Designing a nanobody against a Sphingomonas rhodanese domain-containing protein

The starting design is a nanobody with this sequence: QVQLVESGGGLVRPGGSLRLSCAASGSTENILAMGWYRQAPGKQRELVARITNWGRTDYADSVKGRFTISRDNAKNAVYLQMNSLKPEDTAVYYCNAVSAYGGKREYWGQGTQVTVSS

Its target is a rhodanese domain-containing protein from Sphingomonas, possibly a single domain of it: MERFEQDVAEMAGLGTAPIEFVAREAGSHPETIDTPALPPRVMAALMAHRLEFEIDVCDLFDAQLRGKAPPLIDARIGRAFRAAHIAGAVHMDADSISSDTLRLLPAAPYIAVYGSDAQRLDAVRVSHEIAKLGFAVKIVNGGFAAWTEQGFPVAQSSAPTHRIAAL

Predicted complex (target, then binder):
């Protein structure tokens, strides 16, 4: 039984004062400032495990320089990828994840996924699909925004082929 | 959304060589692998060779040691060098691209004829 699984089981057993979440209305969610917080012990366990599944853009860049970088997935929209992306990344949104496509990636201890920034869940959604298929995955903390904030190099894709314009 | 343009087919004597080329255009950001399939008359289409964006190759047993696939990721192109051609290599050769778009999508060229005959 993994430590995370034990922590989740302990959280389930610590329901002496269970948190009751407000039922959400169809088509909307309560504002996040108004929803009940998780119990402190639950949050501490979740944050401890979060520290184990994220990687930092500086460490990713260092791994690339050493030729040890994991396979890298860009979870953003295709337009964003074409404009600029981390070198070596392949674009896959959540609908693009399948066992057949993941097996085409280089063998590695885990797949790294990055999204737009710290605020969007694009990397989380893609990583969830990867993990459900039994592949090890980590999320690049702060996504593409953090990468560019550090000034690390980017690549871009060729523009889609157009009709041959008489140029 | 992805267009594949093939070239390089033709007629050659047994033992000869040909080089096939295929370039991808359009929405190429999701392409994970490109390669070649062939179909002889009355037979099912079969994989000949495939190369991933990262350089891993797969070959049909019948072509190992005779055919070599290579790629140019900057041009989104693949090449198939076919040496020591045999009459059983006669087929229509189709370029294929595997895309992650929509879970998995495959794109096909129109095919190019390779004929090995004495």
């Amino acid at each position: 039984m993994e430590r995370f699984e034990q922590d989740v089981a302990e959280m389930a057993g610590l329901g002496t004062a269970p948190i009751e979440f407000v039922a959400r209305e169809a088509g909307s969610h309560p504002e996040t400032i108004d929803t009940p917080a998780l119990p402190p012990r639950v949050m501490a366990a979740l944050m401890a495990h979060r520290l184990e599944f994220e990687i930092d853009v500086c460490d990713l860049f260092d791994a690339q320089l050493r030729g040890k970088a994991p396979p890298l997935i860009d979870a953003r929209i295709g337009r964003a990828f074409r404009a600029a992306h981390i070198a070596g990344a392949v674009h896959m949104d959540a609908d693009s994840i399948s066992s057949d496509t993941l097996r085409l990636l280089p063998a590695a201890p885990y797949i790294a996924v990055y999204g737009s920034d710290a605020q969007r869940l694009d990397a989380v959604r893609v990583s969830h699909e990867i993990a459900k298929l039994g592949f090890a995955v980590k999320i690049v903390n702060g996504g593409f925004a953090a990468w560019t904030e550090q000034g690390f190099p980017v690549a871009q894709s060729s523009a889609p082929t157009h009709r041959i314009a008489a140029l | 959304q992805v267009q594949l343009v093939e070239s390089g087919g033709g007629l050659v004597r047994p033992g000869g060589s040909l080089r096939l080329s295929c370039a991808a255009s359009g929405s190429t950001e999701n392409i994970l692998a490109m390669g070649w399939y062939r179909q002889a008359p009355g037979k099912q289409r079969e994989l000949v060779a495939r190369i991933t964006n990262w350089g891993r190759t797969d070959y049909a047993d019948s072509v190992k040691g005779r055919f070599t696939i290579s790629r140019d990721n900057a041009k989104n192109a693949v090449y198939l060098q076919m040496n020591s051609l045999k009459p059983e290599d006669t087929a229509v050769y189709y370029c294929n691209a595997v895309s992650a778009y929509g879970g998995k999508r495959e794109y096909w060229g129109q095919g190019t004829q390779v004929t090995v005959s004495s």

All structures and binding effects here are predictions, not experimental findings. Residues are numbered sequentially along each chain, without an antibody scheme.

In the binder's CDR1 loop, Glu29 forms a salt bridge with target Arg82, and Asn30 hydrogen-bonds to target His91. Binder Leu32, Trp54 and Val98 cover a hydrophobic patch around target Val90 and Leu104, while CDR3 runs past target Ser96. Each step mutates the parent, the best binder so far, and only improvements carry forward.

Step 1. Would the binder bind better or worse with phenylalanine in place of Tyr101?

Result: Better, by prediction, and this becomes the parent. The CDR3 tyrosine only grazes target Ser96, whereas phenylalanine, in a shifted pose, nestles against target Gly78, Phe81, Arg82 and His91. Losing the hydroxyl probably makes the ring easier to bury.

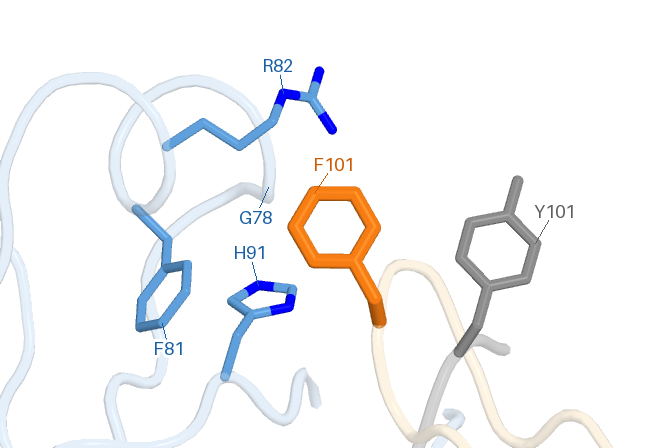
Phenylalanine (orange) in place of Tyr101 (gray, overlaid on the new pose), with target Gly78, Phe81, Arg82 and His91 (blue). Here and below, any dashes link polar atoms that lie close in one sampled model; some don't hold up in repeat predictions, and the text doesn't count them.

Step 2. Classify the effect on affinity of arginine in place of Leu32, phenylalanine in place of Trp54 and arginine in place of Lys104: enhancing, neutral or detrimental?

Result: Strongly detrimental in the model, with no reliable placement. The parent's Leu32 and Trp54 both cover target Val90 and Leu104, where a charge or smaller ring may fit poorly.

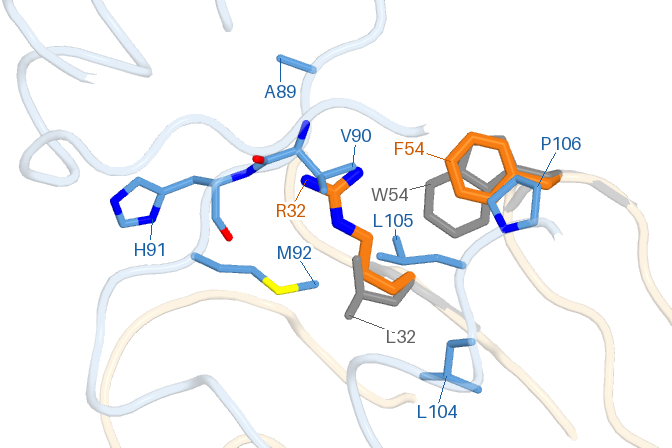
Binder Arg32 and Phe54 overlaid on the parent's pose, near target Val90, Met92 and Leu104.

Step 3. What do tyrosine in place of Glu29, tyrosine in place of Phe101 and isoleucine in place of Lys104 do to affinity?

Result: They sharply reduce predicted affinity, leaving the pose uncertain. They undo step 1 and remove the charges that pair with target Arg82 and Asp100.

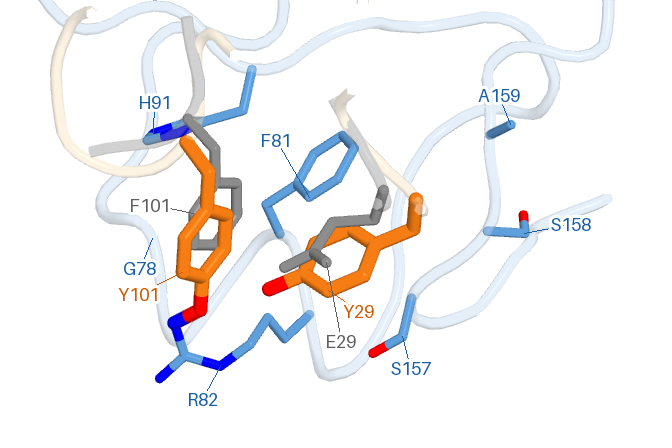
Tyrosines at binder positions 29 and 101, with target Phe81, Arg82 and Ser157.

Step 4. Would binding be better or worse with serine in place of Asn30?

Result: Worse, the model suggests, and no dependable pose emerges. Asparagine rests on target Val90 and His91 and hydrogen-bonds to the latter's backbone. Serine may be too short to do likewise.

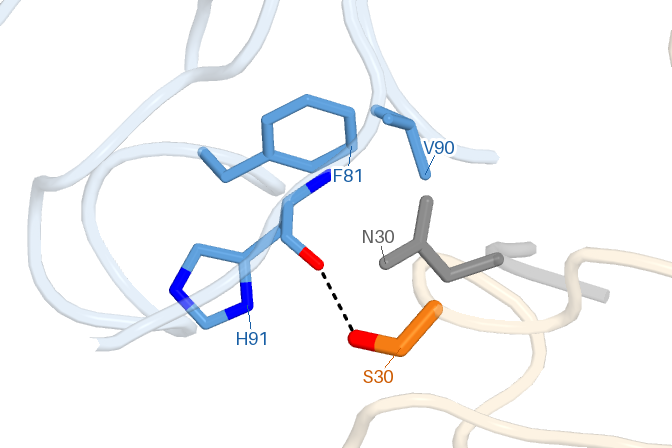
Serine in place of Asn30, with target Phe81, Val90 and His91.

Step 5. Classify threonine in place of Ala100 together with glutamate in place of Gly102: enhancing, neutral or detrimental?

Result: Strongly enhancing for predicted affinity, and both CDR3 mutations are kept. Alanine touches target Met92, while threonine also reaches target Ser96 and Thr101 and hydrogen-bonds to the His91 backbone. Glutamate replaces glycine's glancing contacts with packing against target Gly78 and a backbone hydrogen bond to His91. Either mutation, or both, could explain the gain.

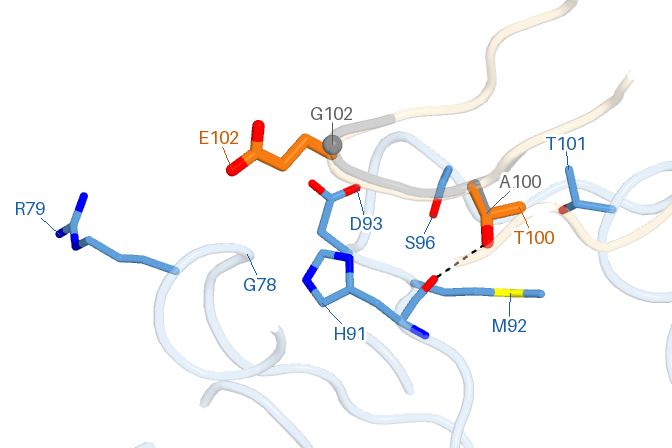
New binder residues Thr100 and Glu102, with target Gly78, His91, Met92 and Ser96.

Step 6. What does valine in place of Trp54 do to affinity?

Result: It reduces computed affinity. This CDR2 tryptophan spans target Val90, Leu104, Leu105 and Pro106, but valine reaches only Pro106. The patch seems to need breadth as well as hydrophobicity.

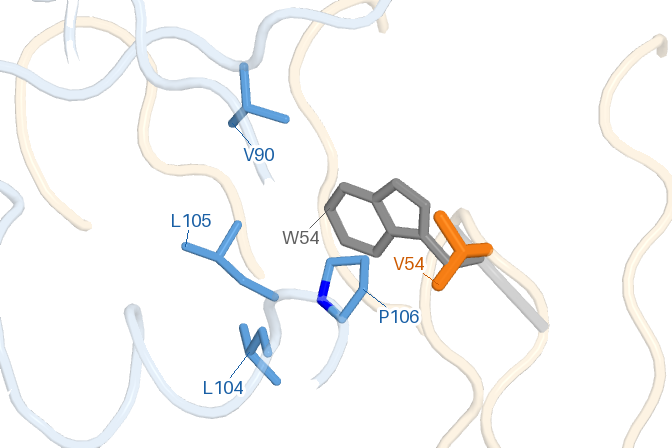
Valine in place of Trp54, with target Val90, Leu104, Leu105 and Pro106.

Step 7. Would binding be better or worse with methionine in place of Asn53, isoleucine in place of Val98 and glycine in place of Lys104?

Result: Better, as modelled, giving a new parent. Methionine meets target Val90, where asparagine has no steady contact. Isoleucine stays on target Leu104, now joined by binder Arg50 and Arg56. The added packing may outweigh losing lysine's salt bridge to target Asp100.

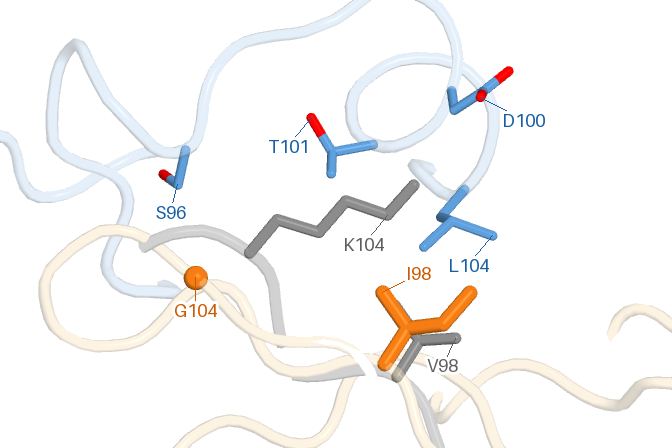
New binder residues Ile98 and Gly104, with target Ser96, Asp100 and Leu104.

Step 8. Classify alanine in place of Gly26 together with serine in place of Thr100: enhancing, neutral or detrimental?

Result: Highly detrimental to predicted binding. Position 26 hardly engages the target either way. Serine keeps target His91 and Met92 but loses Ser96 and Thr101, the pose shifts, and binder Glu29 loses its salt bridge. Threonine's methyl group may help seat the loop.

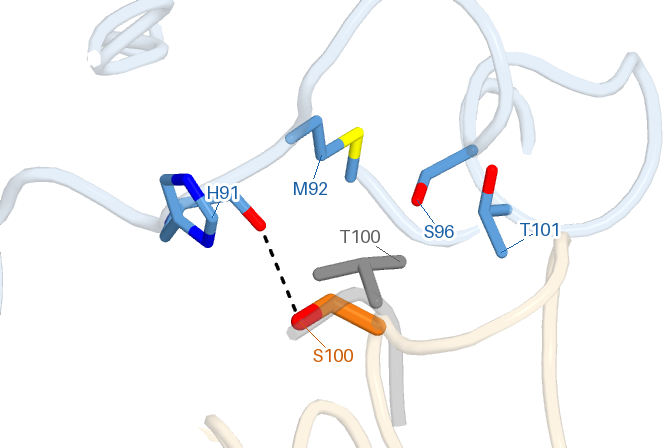
Serine in place of Thr100, with target His91, Met92, Ser96 and Thr101.

Step 9. What do tryptophan in place of Ser27, asparagine in place of Gly103 and tyrosine in place of Gly104 do to affinity?

Result: They are expected to reduce it. Tryptophan adds packing around target Arg82 and Pro160, and tyrosine against target Thr101. However, binder Glu29 loses its salt bridge and position 103 its backbone hydrogen bond to target Asp93, which may cost more.

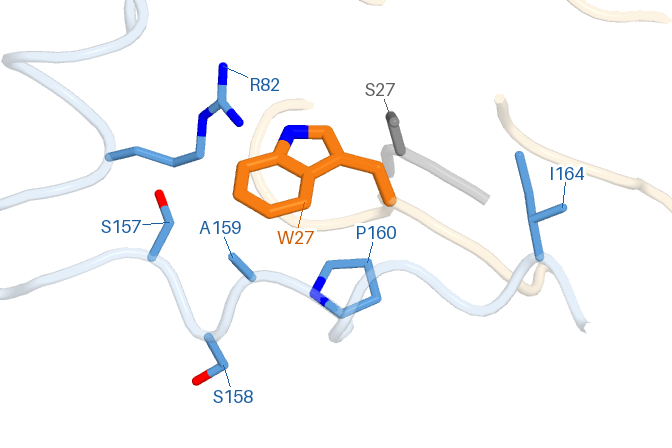
Tryptophan in place of Ser27, with target Arg82, Ser157 and Pro160.

Step 10. Would binding be better or worse with isoleucine in place of both Trp54 and Thr100?

Result: Far worse, by prediction, with no trustworthy pose. Isoleucine offers neither tryptophan's broad ring nor a hydroxyl for the target His91 backbone, and either loss could matter.

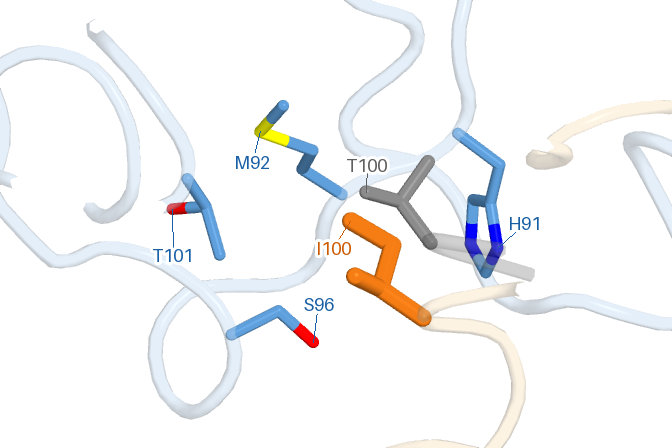
Isoleucine in place of Thr100, with target His91, Met92, Ser96 and Thr101.

Step 11. Classify glutamine in place of Gly103: enhancing, neutral or detrimental?

Result: Detrimental to modelled affinity. The backbone hydrogen bond to target Asp93 disappears, as do binder Thr100's bond to target Ser96 and binder Glu102's contact with target Gly78. Glycine's flexibility probably helps CDR3 settle.

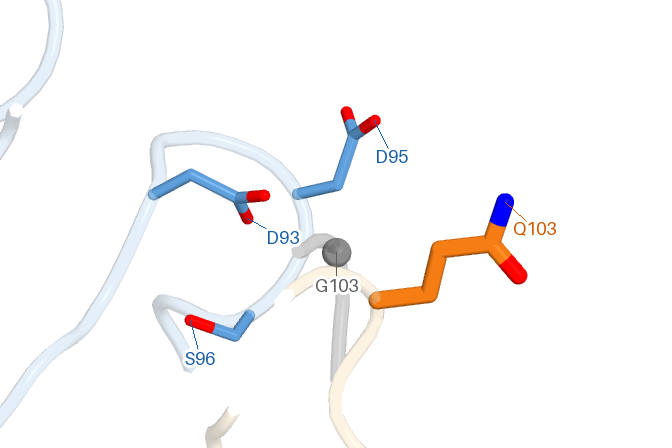
Glutamine in place of Gly103, with target Asp93, Asp95 and Ser96.

Step 12. What do serine in place of Met53, phenylalanine in place of Arg56 and serine in place of Gly103 do to affinity?

Result: They greatly reduce it in the model. Phenylalanine touches target Pro106 but cannot replace arginine's hydrogen bonds to the target backbone from Arg103 to Leu105. The serines give up packing on target Val90 and the bond to target Asp93.

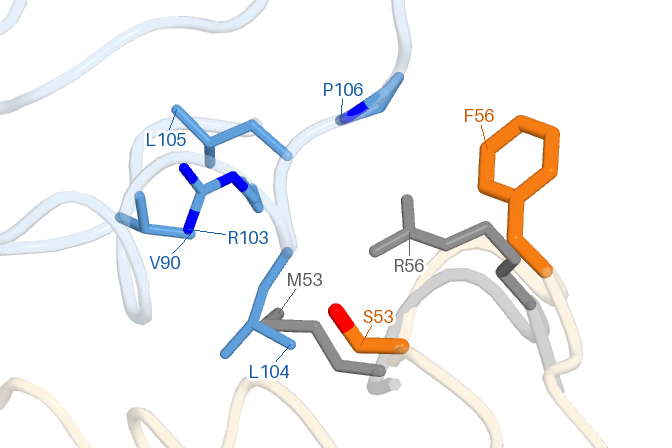
New binder residues Ser53 and Phe56, with target Val90 and Arg103 through Pro106.

Step 13. Would binding be better or worse with asparagine in place of Met53, alanine in place of Thr100 and tyrosine in place of Phe101?

Result: Much worse, as computed. These reversions shift the pose. Asparagine leaves target Val90, alanine cannot bond to the target His91 backbone, and tyrosine withdraws from the site around target Phe81.

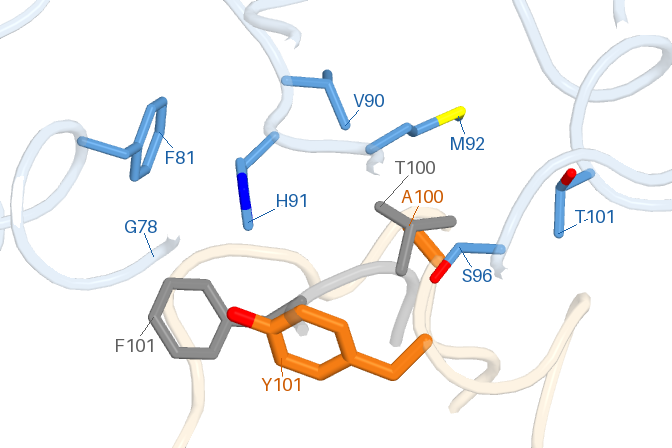
Reversions to binder Ala100 and Tyr101, with target Phe81, His91 and Met92.

Step 14. Classify glutamate in place of Leu32: enhancing, neutral or detrimental?

Result: Severely detrimental to predicted affinity. Glutamate still touches target Val90 and Leu104, but the pose moves, and binder Met53 and Trp54 lose contacts with that patch. Burying a charge there is the likely cost.

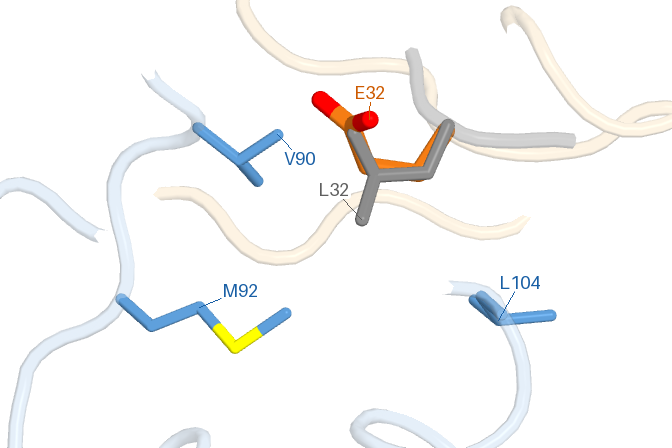
Glutamate in place of Leu32, with target Val90, Met92 and Leu104.

Step 15. What do glutamine in place of Glu102 and arginine in place of Gly104 do to affinity?

Result: They lower predicted affinity. Arginine gains packing and a salt bridge to target Asp100, but glutamine loses target Gly78, and binder Thr100 loses its bond to target Ser96. These mixed changes do not clearly explain the decline.

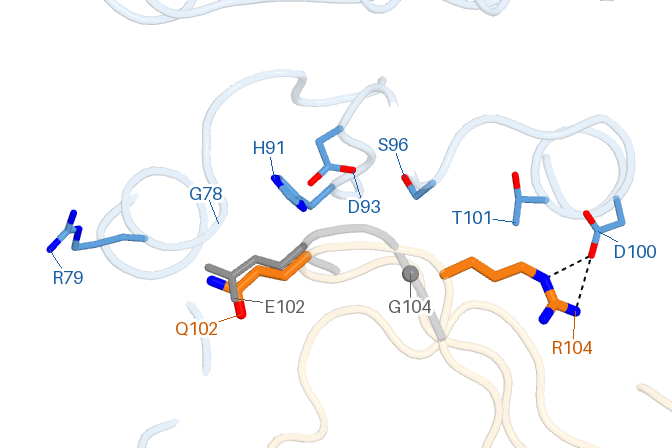
New binder residues Gln102 and Arg104, with target Gly78, Ser96 and Asp100.

Step 16. Would binding be better or worse with glutamine in place of Arg50, aspartate in place of Glu102 and tyrosine in place of Gly103?

Result: Worse, according to the model. Tyrosine keeps the bond to target Asp93 and adds contact with Asp95. Glutamine only brushes target Leu104, however, and aspartate loosens from target Gly78 and His91, perhaps because both side chains are shorter.

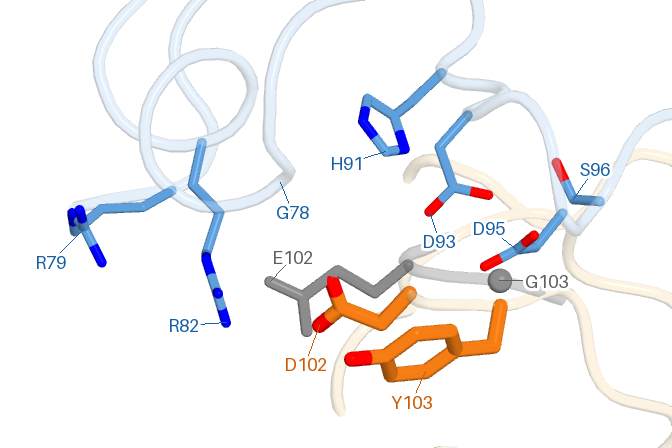
New binder residues Asp102 and Tyr103, with target Gly78, His91, Asp93 and Asp95.

The best design comes from step 7, carries Met53, Ile98, Thr100, Phe101, Glu102 and Gly104, and is predicted to bind far better than the start: QVQLVESGGGLVRPGGSLRLSCAASGSTENILAMGWYRQAPGKQRELVARITMWGRTDYADSVKGRFTISRDNAKNAVYLQMNSLKPEDTAVYYCNAISTFEGGREYWGQGTQVTVSS

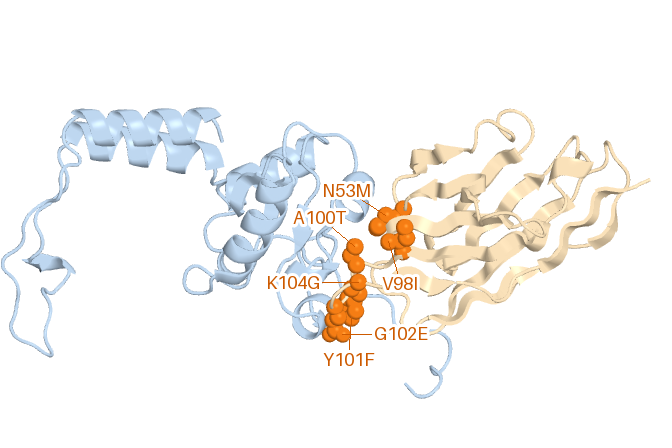
The final complex, with the target pale blue, the binder pale orange and mutated side chains as orange spheres.

The predictions favor hydrophobic cover for target Val90 and Leu104, especially leucine at binder position 32 and broad tryptophan at 54, accompanied by Met53 and Ile98. They also favor phenylalanine at 101 against target Phe81, and hydrogen bonds to the target backbone from binder Asn30, Arg56 and Thr100. Binder Glu29, Glu102 and flexible Gly103 complete the picture, although positions 29, 53, 56, 98, 100 and 102 are tested only in combinations. The predictions disfavor charge at 32, smaller side chains at 30 or 54, a hydroxyl on the ring at 101, and new contacts that come at the expense of established polar ones.